# Designing an antibody Fv against cardiac myosin-binding protein C

The target is an Ig-like C2-type domain of human cardiac myosin-binding protein C: PIGLFVMRPQDGEVTVGGSITFSARVAGASLLKPPVVKWFKGKWVDLSSKVGQHLQLHDSYDRASKVYLFELHITDAQPAFTGSYRCEVSTKDKFDCSNFNLTV

The starting Fv, numbered sequentially along each chain: VH: QVQLVQSGAEVKKPGASVKVSCKASGYTFTTYQIHWVRQAPGQGLEWMGYIYPSNGYTNYHQNFKDRVTMTRDTSISTAYMELSRLRSDDTAVYYCARYLIGPSPTFAFDPWGQGTTVTVSS VL: DIVMSQSPSSLSASVGDRVTITCKSSQSLISFYNGKNYLAWYQQKPGKSPKLLIYWASNRASGVPDRFSGSGSGTDFTLTISSLQPEDFATYYCQQSYFLTTFGQGTKLEIK

Backbone model:
């Protein structure tokens, strides 16, 4: 009942070379525009700049349930990917974030 | 060569359960989701859900979530789909398929298994 | 679920003809992250599993002949076979992967 998330990304574990997806759900019923979602590693690394061999981002919206789904896909995981991550959500007048950890 | 090879045809009575296997080869099994899709005779394709082999996470279509269980055994690169409380309208060919999300992603299914025919009759 | 509607349900055509199959989604399939349409096309021959033809609405999968092309954006998509061959007898399905996944009901192509 607090903040913007209907479902927060959860901590994850993956073996080296494996893949994992982190998901966030945001209620859209009261929103005029899609929320802006950003994914970070640590404090400053905006993962949109890292899309490529090991990382994909996916957005979706279901009109029936009025829920946005945002996904961070990590593939062929490397030990260096271990660490703290953050999902930030912004709307016109609200901001929220959710931290999670990946262990490789 | 990337392949998904499924278990053989099954004949079941209403009320029983069926468990279909899908063995992957030619790629790292834990890299990609495995999706399950069925096709009733003369009908189109119906998505049932997926499993992420690396951690066992599943997501089921609402129509199946009370009756389907998807599992995997990473030691033998095999995914499983079990459907319980079978009805005659569960008669279909059941496919597994690899969802391409990773390097050079397509967000589509390639390859598909050869299909497993499940017949539910009294 | 995102509803995918194909048209026509079936058609017959002669070798050499240009064939067009359409697919309409109940909502846009465009990602605001990358601007791409999460739409694929599959060919399924009788007794066989589906085979990927087109992804991202317009990209041919490896090994697919260039007579197959995909076009469209948002909610309206088209699969075109520019010069129909005898081996193109099959049922064709569109698929969205924007929100989970759903398939169109299929289009059966018969060759005269």
């Amino acid at each position: 009942p607090i903040g913007l998330f209907v479902m927060r990304p959860q901590d994850g574990e993956v073996t080296v070379g494996g893949s994992i997806t982190f998901s966030a759900r945001v209620a859209g019923a009261s929103l005029l525009k899609p929320p802006v979602v950003k994914w970070f590693k640590g404090k400053w690394v905006d993962l949109s700049s890292k899309v490529g061999q090991h990382l994909q981002l996916h957005d979706s919206y279901d009109r029936a349930s009025k829920v946005y789904l945002f996904e961070l896909h990590i593939t062929d995981a490397q030990p260096a990917f271990t660490g703290s991550y953050r999902c930030e959500v912004s709307t016109k007048d609200k901001f929220d974030c959710s931290n999670f950890n990946l262990t490789v | 060569q990337v392949q998904l090879v499924q278990s053989g045809a099954e004949v079941k009575k209403p009320g029983a359960s069926v468990k279909v296997s899908c063995k992957a080869s030619g790629y790292t099994f834990t890299t990609y989701q495995i999706h399950w899709v069925r096709q009733a005779p003369g009908q189109g394709l119906e998505w049932m859900g997926y499993i992420y082999p690396s951690n066992g996470y599943t997501n089921y279509h609402q129509n199946f979530k009370d009756r389907v269980t998807m599992t995997r055994d990473t030691s033998i690169s095999t995914a499983y789909m079990e459907l319980s409380r079978l009805r005659s309208d569960d008669t279909a060919v059941y496919y597994c398929a690899r969802y391409l999300i990773g390097p050079s992603p397509t967000f589509a299914f390639d390859p598909w298994g050869q299909g497993t025919t499940v017949t539910v009759s009294s | 679920d995102i509803v995918m509607s194909q048209s026509p349900s079936s058609l017959s055509a002669s070798v050499g003809d240009r064939v067009t199959i359409t697919c309409k989604s109940s909502q846009s399939l465009i990602s605001f992250y990358n601007g791409k349409n999460y739409l694929a096309w599959y060919q399924q021959k009788p007794g066989k599993s589906p085979k990927l033809l087109i992804y991202w609405a317009s990209n041919r999968a490896s090994g697919v002949p260039d007579r197959f092309s995909g076009s469209g954006s948002g909610t309206d998509f088209t699969l075109t076979i520019s010069s129909l061959q005898p081996e193109d007898f099959a049922t064709y399905y569109c698929q969205q992967s924007y929100f989970l996944t759903t398939f169109g009901q299929g289009t059966k192509l018969e060759i005269k």

All structures and binding effects described here are computed predictions, not measurements.

## Contacts around target D59 and S19

Can light-chain S31H be regarded as beneficial for engaging the target?

Result: No, it is predicted to be highly detrimental. In the template, the best design so far, light-chain S31 hydrogen-bonds to target D59. The mutant has no reliably modelled pose, perhaps because histidine is too bulky to replace that small hydroxyl side chain.

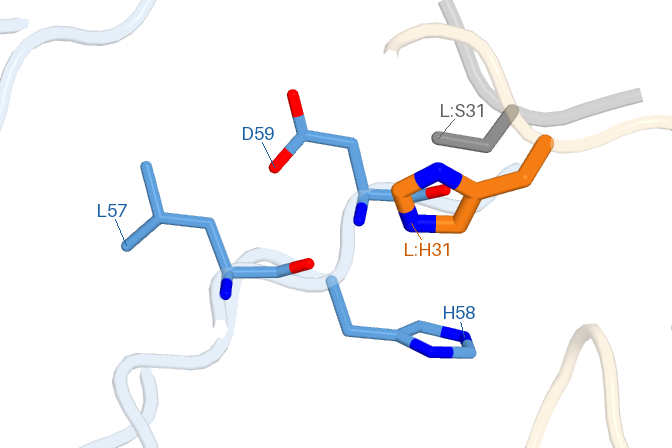
Light-chain S31H, with the old side chain gray, the new one orange, and target L57, H58 and D59 blue. Dashes in these pictures mark polar contacts in a single prediction; only those that persist from model to model count as bonds in the text.

Does heavy-chain T31Y reduce the binder's hold?

Result: No, the predicted hold is about the same, so T31 stays. Both residues bond to target S19 through their backbone. Tyrosine also rests against target G17 and D76 and hydrogen-bonds to the latter, but extra contacts need not bring a gain.

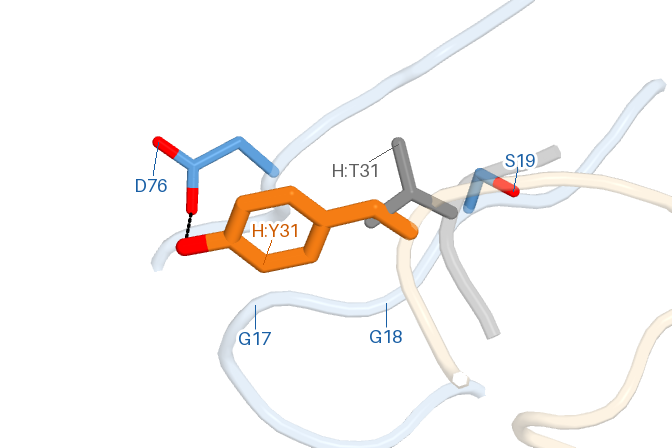
Heavy-chain T31Y beside target G17, G18, S19 and D76.

Does binding get worse or better with heavy-chain S54R?

Result: Much worse, the prediction says. Serine hydrogen-bonds to the backbone of target S19, while the mutant cannot be placed with confidence. A long, charged arginine may not fit so near the target strand.

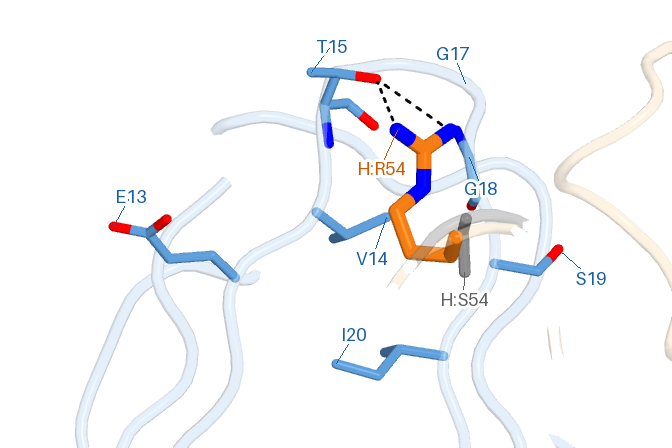
Heavy-chain S54R near target E13 to T15 and G17 to I20.

Is light-chain Y98R beneficial for engagement?

Result: No, it is computed to be very harmful. Tyrosine lies against target D59 and S60, and its backbone bonds to target H58 and S60. Arginine yields no dependable pose, suggesting that a positive charge near an aspartate cannot replace the ring's packing.

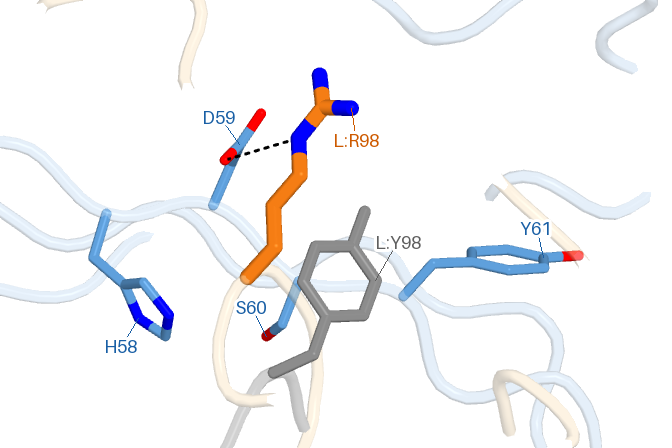
Light-chain Y98R beside target H58, D59, S60 and Y61.

Does light-chain Y38S loosen the hold on the target?

Result: No, the modelled hold is essentially unaffected, and the template stands. Tyrosine presses against target H58, whereas serine only grazes it, so this packing appears dispensable here.

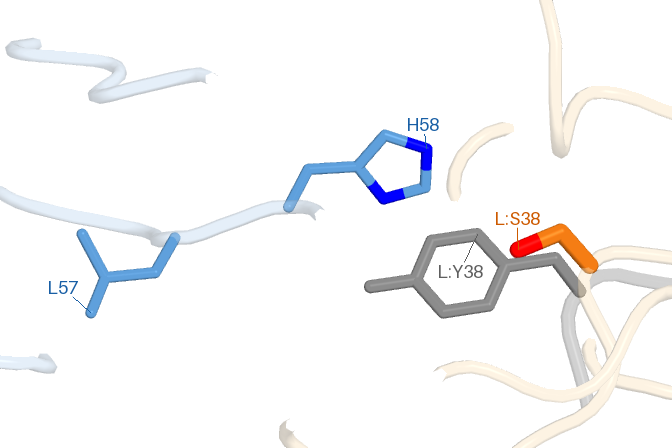
Light-chain Y38S with target L57 and H58.

## The heavy-chain CDR3 loop

Is binding worse or better with heavy-chain P103G?

Result: Far better, by prediction, and this mutant becomes the template. Proline leans on target Q53, whereas glycine makes a backbone-to-backbone hydrogen bond with target G52. Glycine's flexibility and free amide hydrogen, both missing in proline, may permit this fit.

Heavy-chain I101 and F107 replace heavy-chain P105 against target Q56, and light-chain Y33 gains a bond to target W39. Light-chain Q27 and Y98 lose bonds to target R63 and S60, respectively.

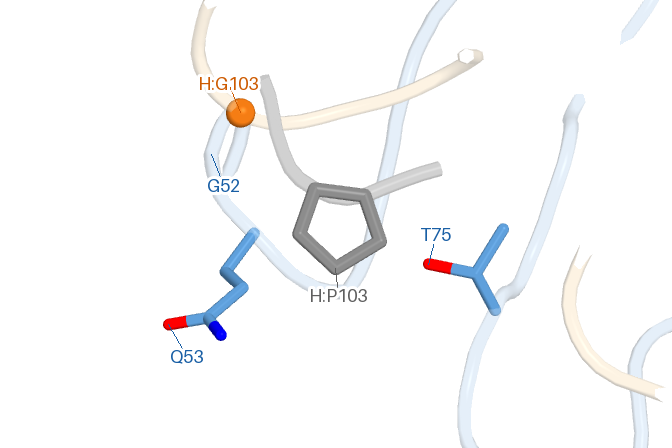
Heavy-chain P103G with target G52, Q53 and T75.

## The light chain along target H58 to Y61

Can light-chain Y98V be considered beneficial?

Result: No, it is predicted to be strongly detrimental. Tyrosine now covers target D59 to Y61 and bonds to target H58 and the Y61 backbone. Valine gives no trustworthy pose and is probably too short to span that surface.

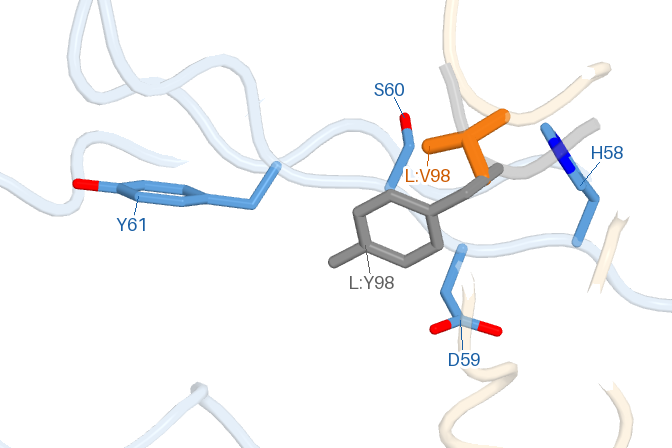
Light-chain Y98V beside target H58 to Y61.

Does light-chain Y38K reduce the binder's grip?

Result: Yes, the predicted grip weakens. In this template, tyrosine both touches target H58 and hydrogen-bonds to the side chain and backbone of target D59. Lysine keeps only the H58 contact, and the binder shifts, costing heavy-chain T31 and Y52 their contacts with target S19. Since serine is tolerated in the earlier template, either lysine itself or the changed background may be responsible.

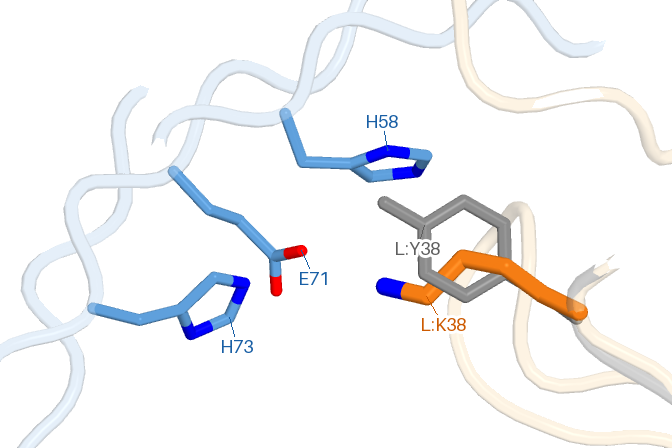
Light-chain Y38K with target H58, E71 and H73, the template overlaid on the mutant's pose.

Does binding get worse or better with heavy-chain T30S plus light-chain F32Y and Y38M?

Result: Worse, as modelled. Heavy-chain position 30 loses its faint touch on target G17 to S19. Light-chain Y32 lacks phenylalanine's contacts with target P34 and D59, while light-chain M38 only brushes target H58 and makes no D59 bonds. The binder shifts, and no single substitution can be blamed.

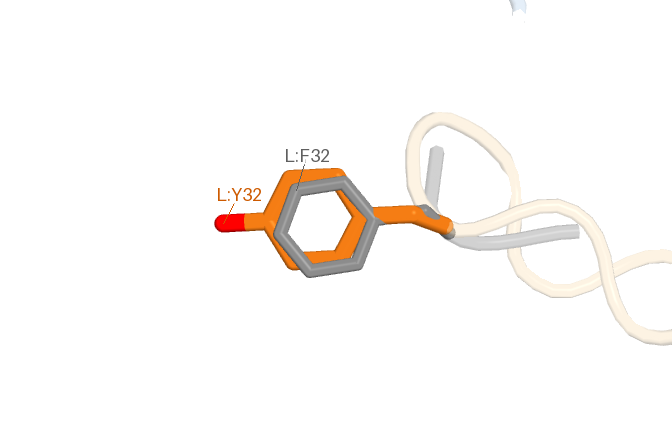
Light-chain F32Y, the template overlaid on the mutant's pose, with no target residue close enough to draw.

Is light-chain I30T beneficial for engaging the target?

Result: Yes, it is predicted to help, and it joins the template. Isoleucine and the smaller, more polar threonine both merely skim target D59, so the contacts do not explain the gain.

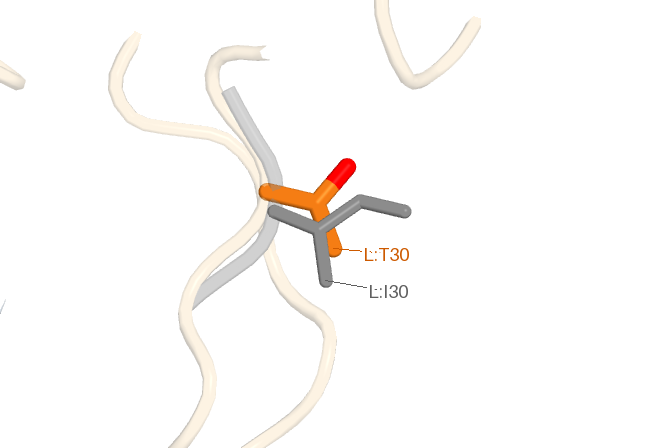
Light-chain I30T, with no target residue near enough to show.

## Side-chain packing across both chains

Do heavy-chain S54G and light-chain Y33I and Y98F together reduce the hold?

Result: No, the computed hold becomes firmer, and all three enter the template. Heavy-chain G54 gives up serine's contacts with target G18 and S19. Light-chain I33 retains target D59 but sheds tyrosine's contacts with target W39, L57, H58 and F70.

Light-chain F98 preserves the ring packing and the backbone bond to target H58, losing the bond to target Y61. Light-chain F32 now reaches Y61 too. This mutant alone cannot show which substitution helps.

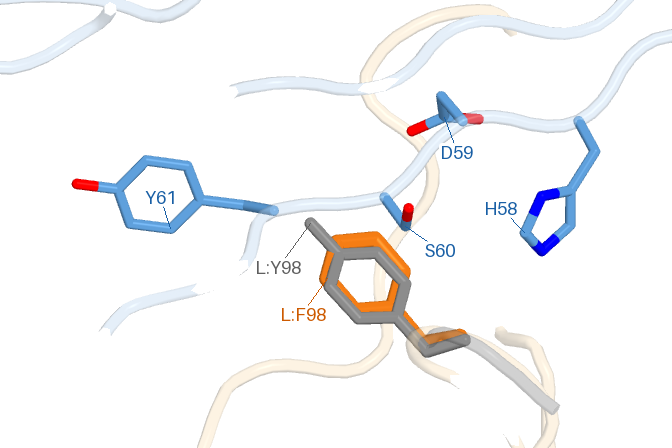
Light-chain Y98F against target H58 to Y61.

Is binding worse or better with heavy-chain G102K and G103A plus light-chain F99Y?

Result: Much worse, according to the prediction. In the template, heavy-chain G102 sits lightly by target G52, Q53, L55, Q56 and T75, heavy-chain G103 bonds to target G52, and light-chain F99 rests on target D62. No credible pose emerges for the mutant. Replacing the glycines may crowd the loop, though the effects cannot be separated.

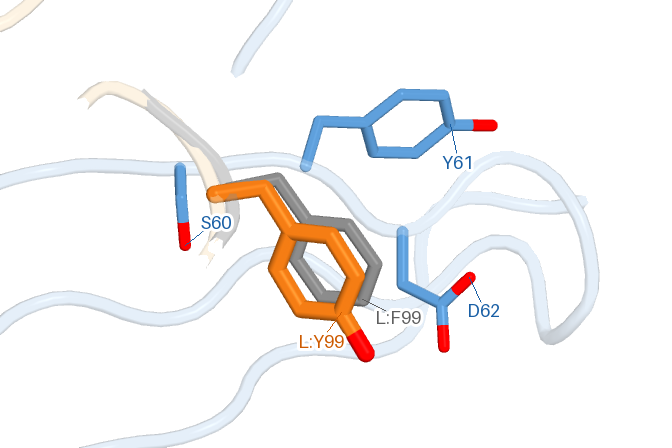
Light-chain F99Y with target S60, Y61 and D62, the mutant overlaid on the template's pose.

Can heavy-chain G103N with light-chain F32W and S97T be regarded as beneficial?

Result: No, the expected effect is severely detrimental. Heavy-chain N103 touches target Q53, as proline did, and lacks the bond to target G52. Light-chain W32 extends its packing to target S60 but loses the backbone bond to target D59, and light-chain T97 loses serine's backbone bond to target H58. These losses may jointly outweigh the added packing.

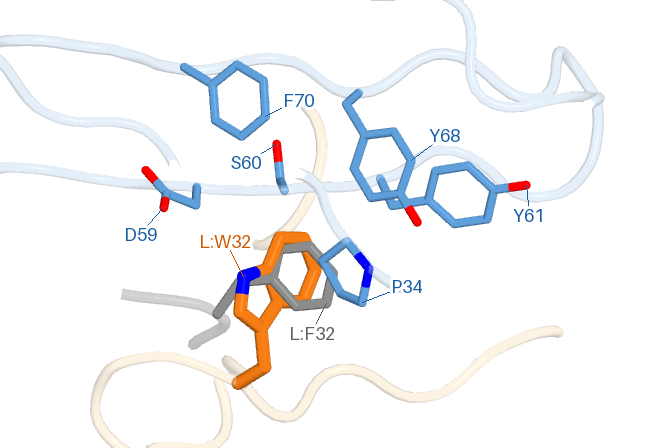
Light-chain F32W among target P34, D59, S60, Y61, Y68 and F70.

Does light-chain I33Y weaken the binder's hold?

Result: Yes, the predicted hold drops sharply. Isoleucine contacts only target D59, while tyrosine also hydrogen-bonds to it and reaches target L57 and H58. Yet the binder moves, and heavy-chain T31 and Y52 lose contacts with target G17, D76 and S19. This isolated reversal favors isoleucine in the present template, possibly because it lets both chains sit well at once.

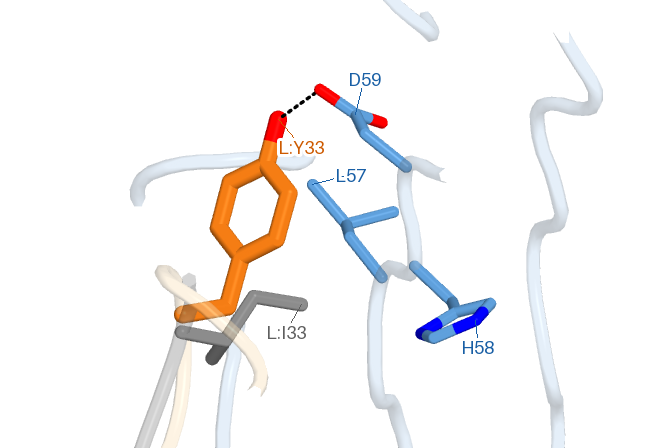
Light-chain I33Y with target L57, H58 and D59, the template overlaid on the mutant's pose.

Does binding get worse or better with heavy-chain I101N and F107L plus light-chain F32I?

Result: Far worse, as computed. Heavy-chain I101 lies on target Q56, H73 and T75, heavy-chain F107 on target Q56 and H58, and light-chain F32 on target P34, D59, Y61 and Y68. The mutant finds no reliable placement, plausibly because it gives up so much nonpolar and aromatic surface at once.

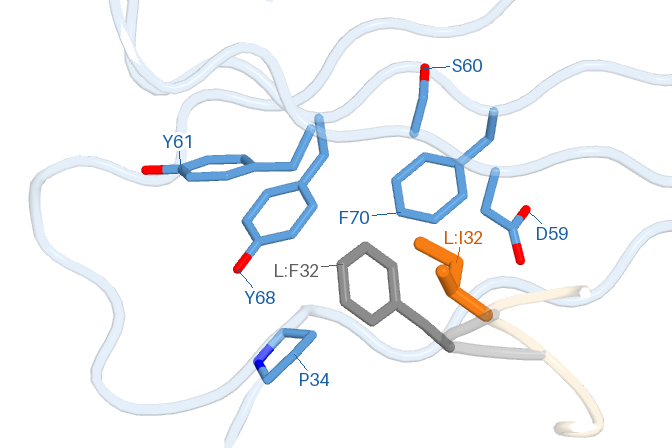
Light-chain F32I among target P34, D59, S60, Y61, Y68 and F70.

## The whole interface

The best design carries heavy-chain S54G and P103G with light-chain I30T, Y33I and Y98F, and is predicted to bind far better than the starting Fv: VH: QVQLVQSGAEVKKPGASVKVSCKASGYTFTTYQIHWVRQAPGQGLEWMGYIYPGNGYTNYHQNFKDRVTMTRDTSISTAYMELSRLRSDDTAVYYCARYLIGGSPTFAFDPWGQGTTVTVSS VL: DIVMSQSPSSLSASVGDRVTITCKSSQSLTSFINGKNYLAWYQQKPGKSPKLLIYWASNRASGVPDRFSGSGSGTDFTLTISSLQPEDFATYYCQQSFFLTTFGQGTKLEIK

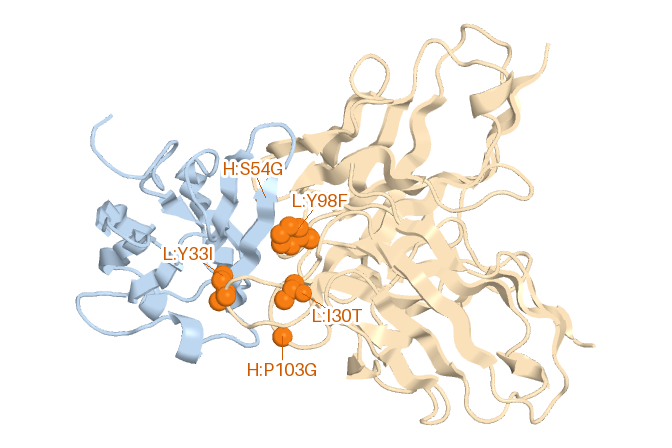
The final complex, with the target pale blue, the binder pale orange and the substituted side chains as orange spheres.

Along target H58 to Y61, the predictions favor a light chain with a small hydrogen-bonding serine at 31, isoleucine at 33 and an aromatic ring at 98. They also favor light-chain T30, for unclear reasons. Light-chain F32, S97 and F99 are worth keeping, although tested only in combinations, as is light-chain Y38 where it bonds to target D59.

In the heavy chain, they favor glycine at 103, whose backbone pairs with target G52, and probably nonpolar I101 and F107 around target Q56. Heavy-chain T31 and Y52 hold target S19 in the model.

They argue against arginine at heavy-chain 54 and, in the light chain, histidine at 31, lysine at 38, arginine or valine at 98, and a return to tyrosine at 33. On this target, preserving backbone hydrogen bonds and the seating of both chains appears more useful than adding contacts with larger side chains.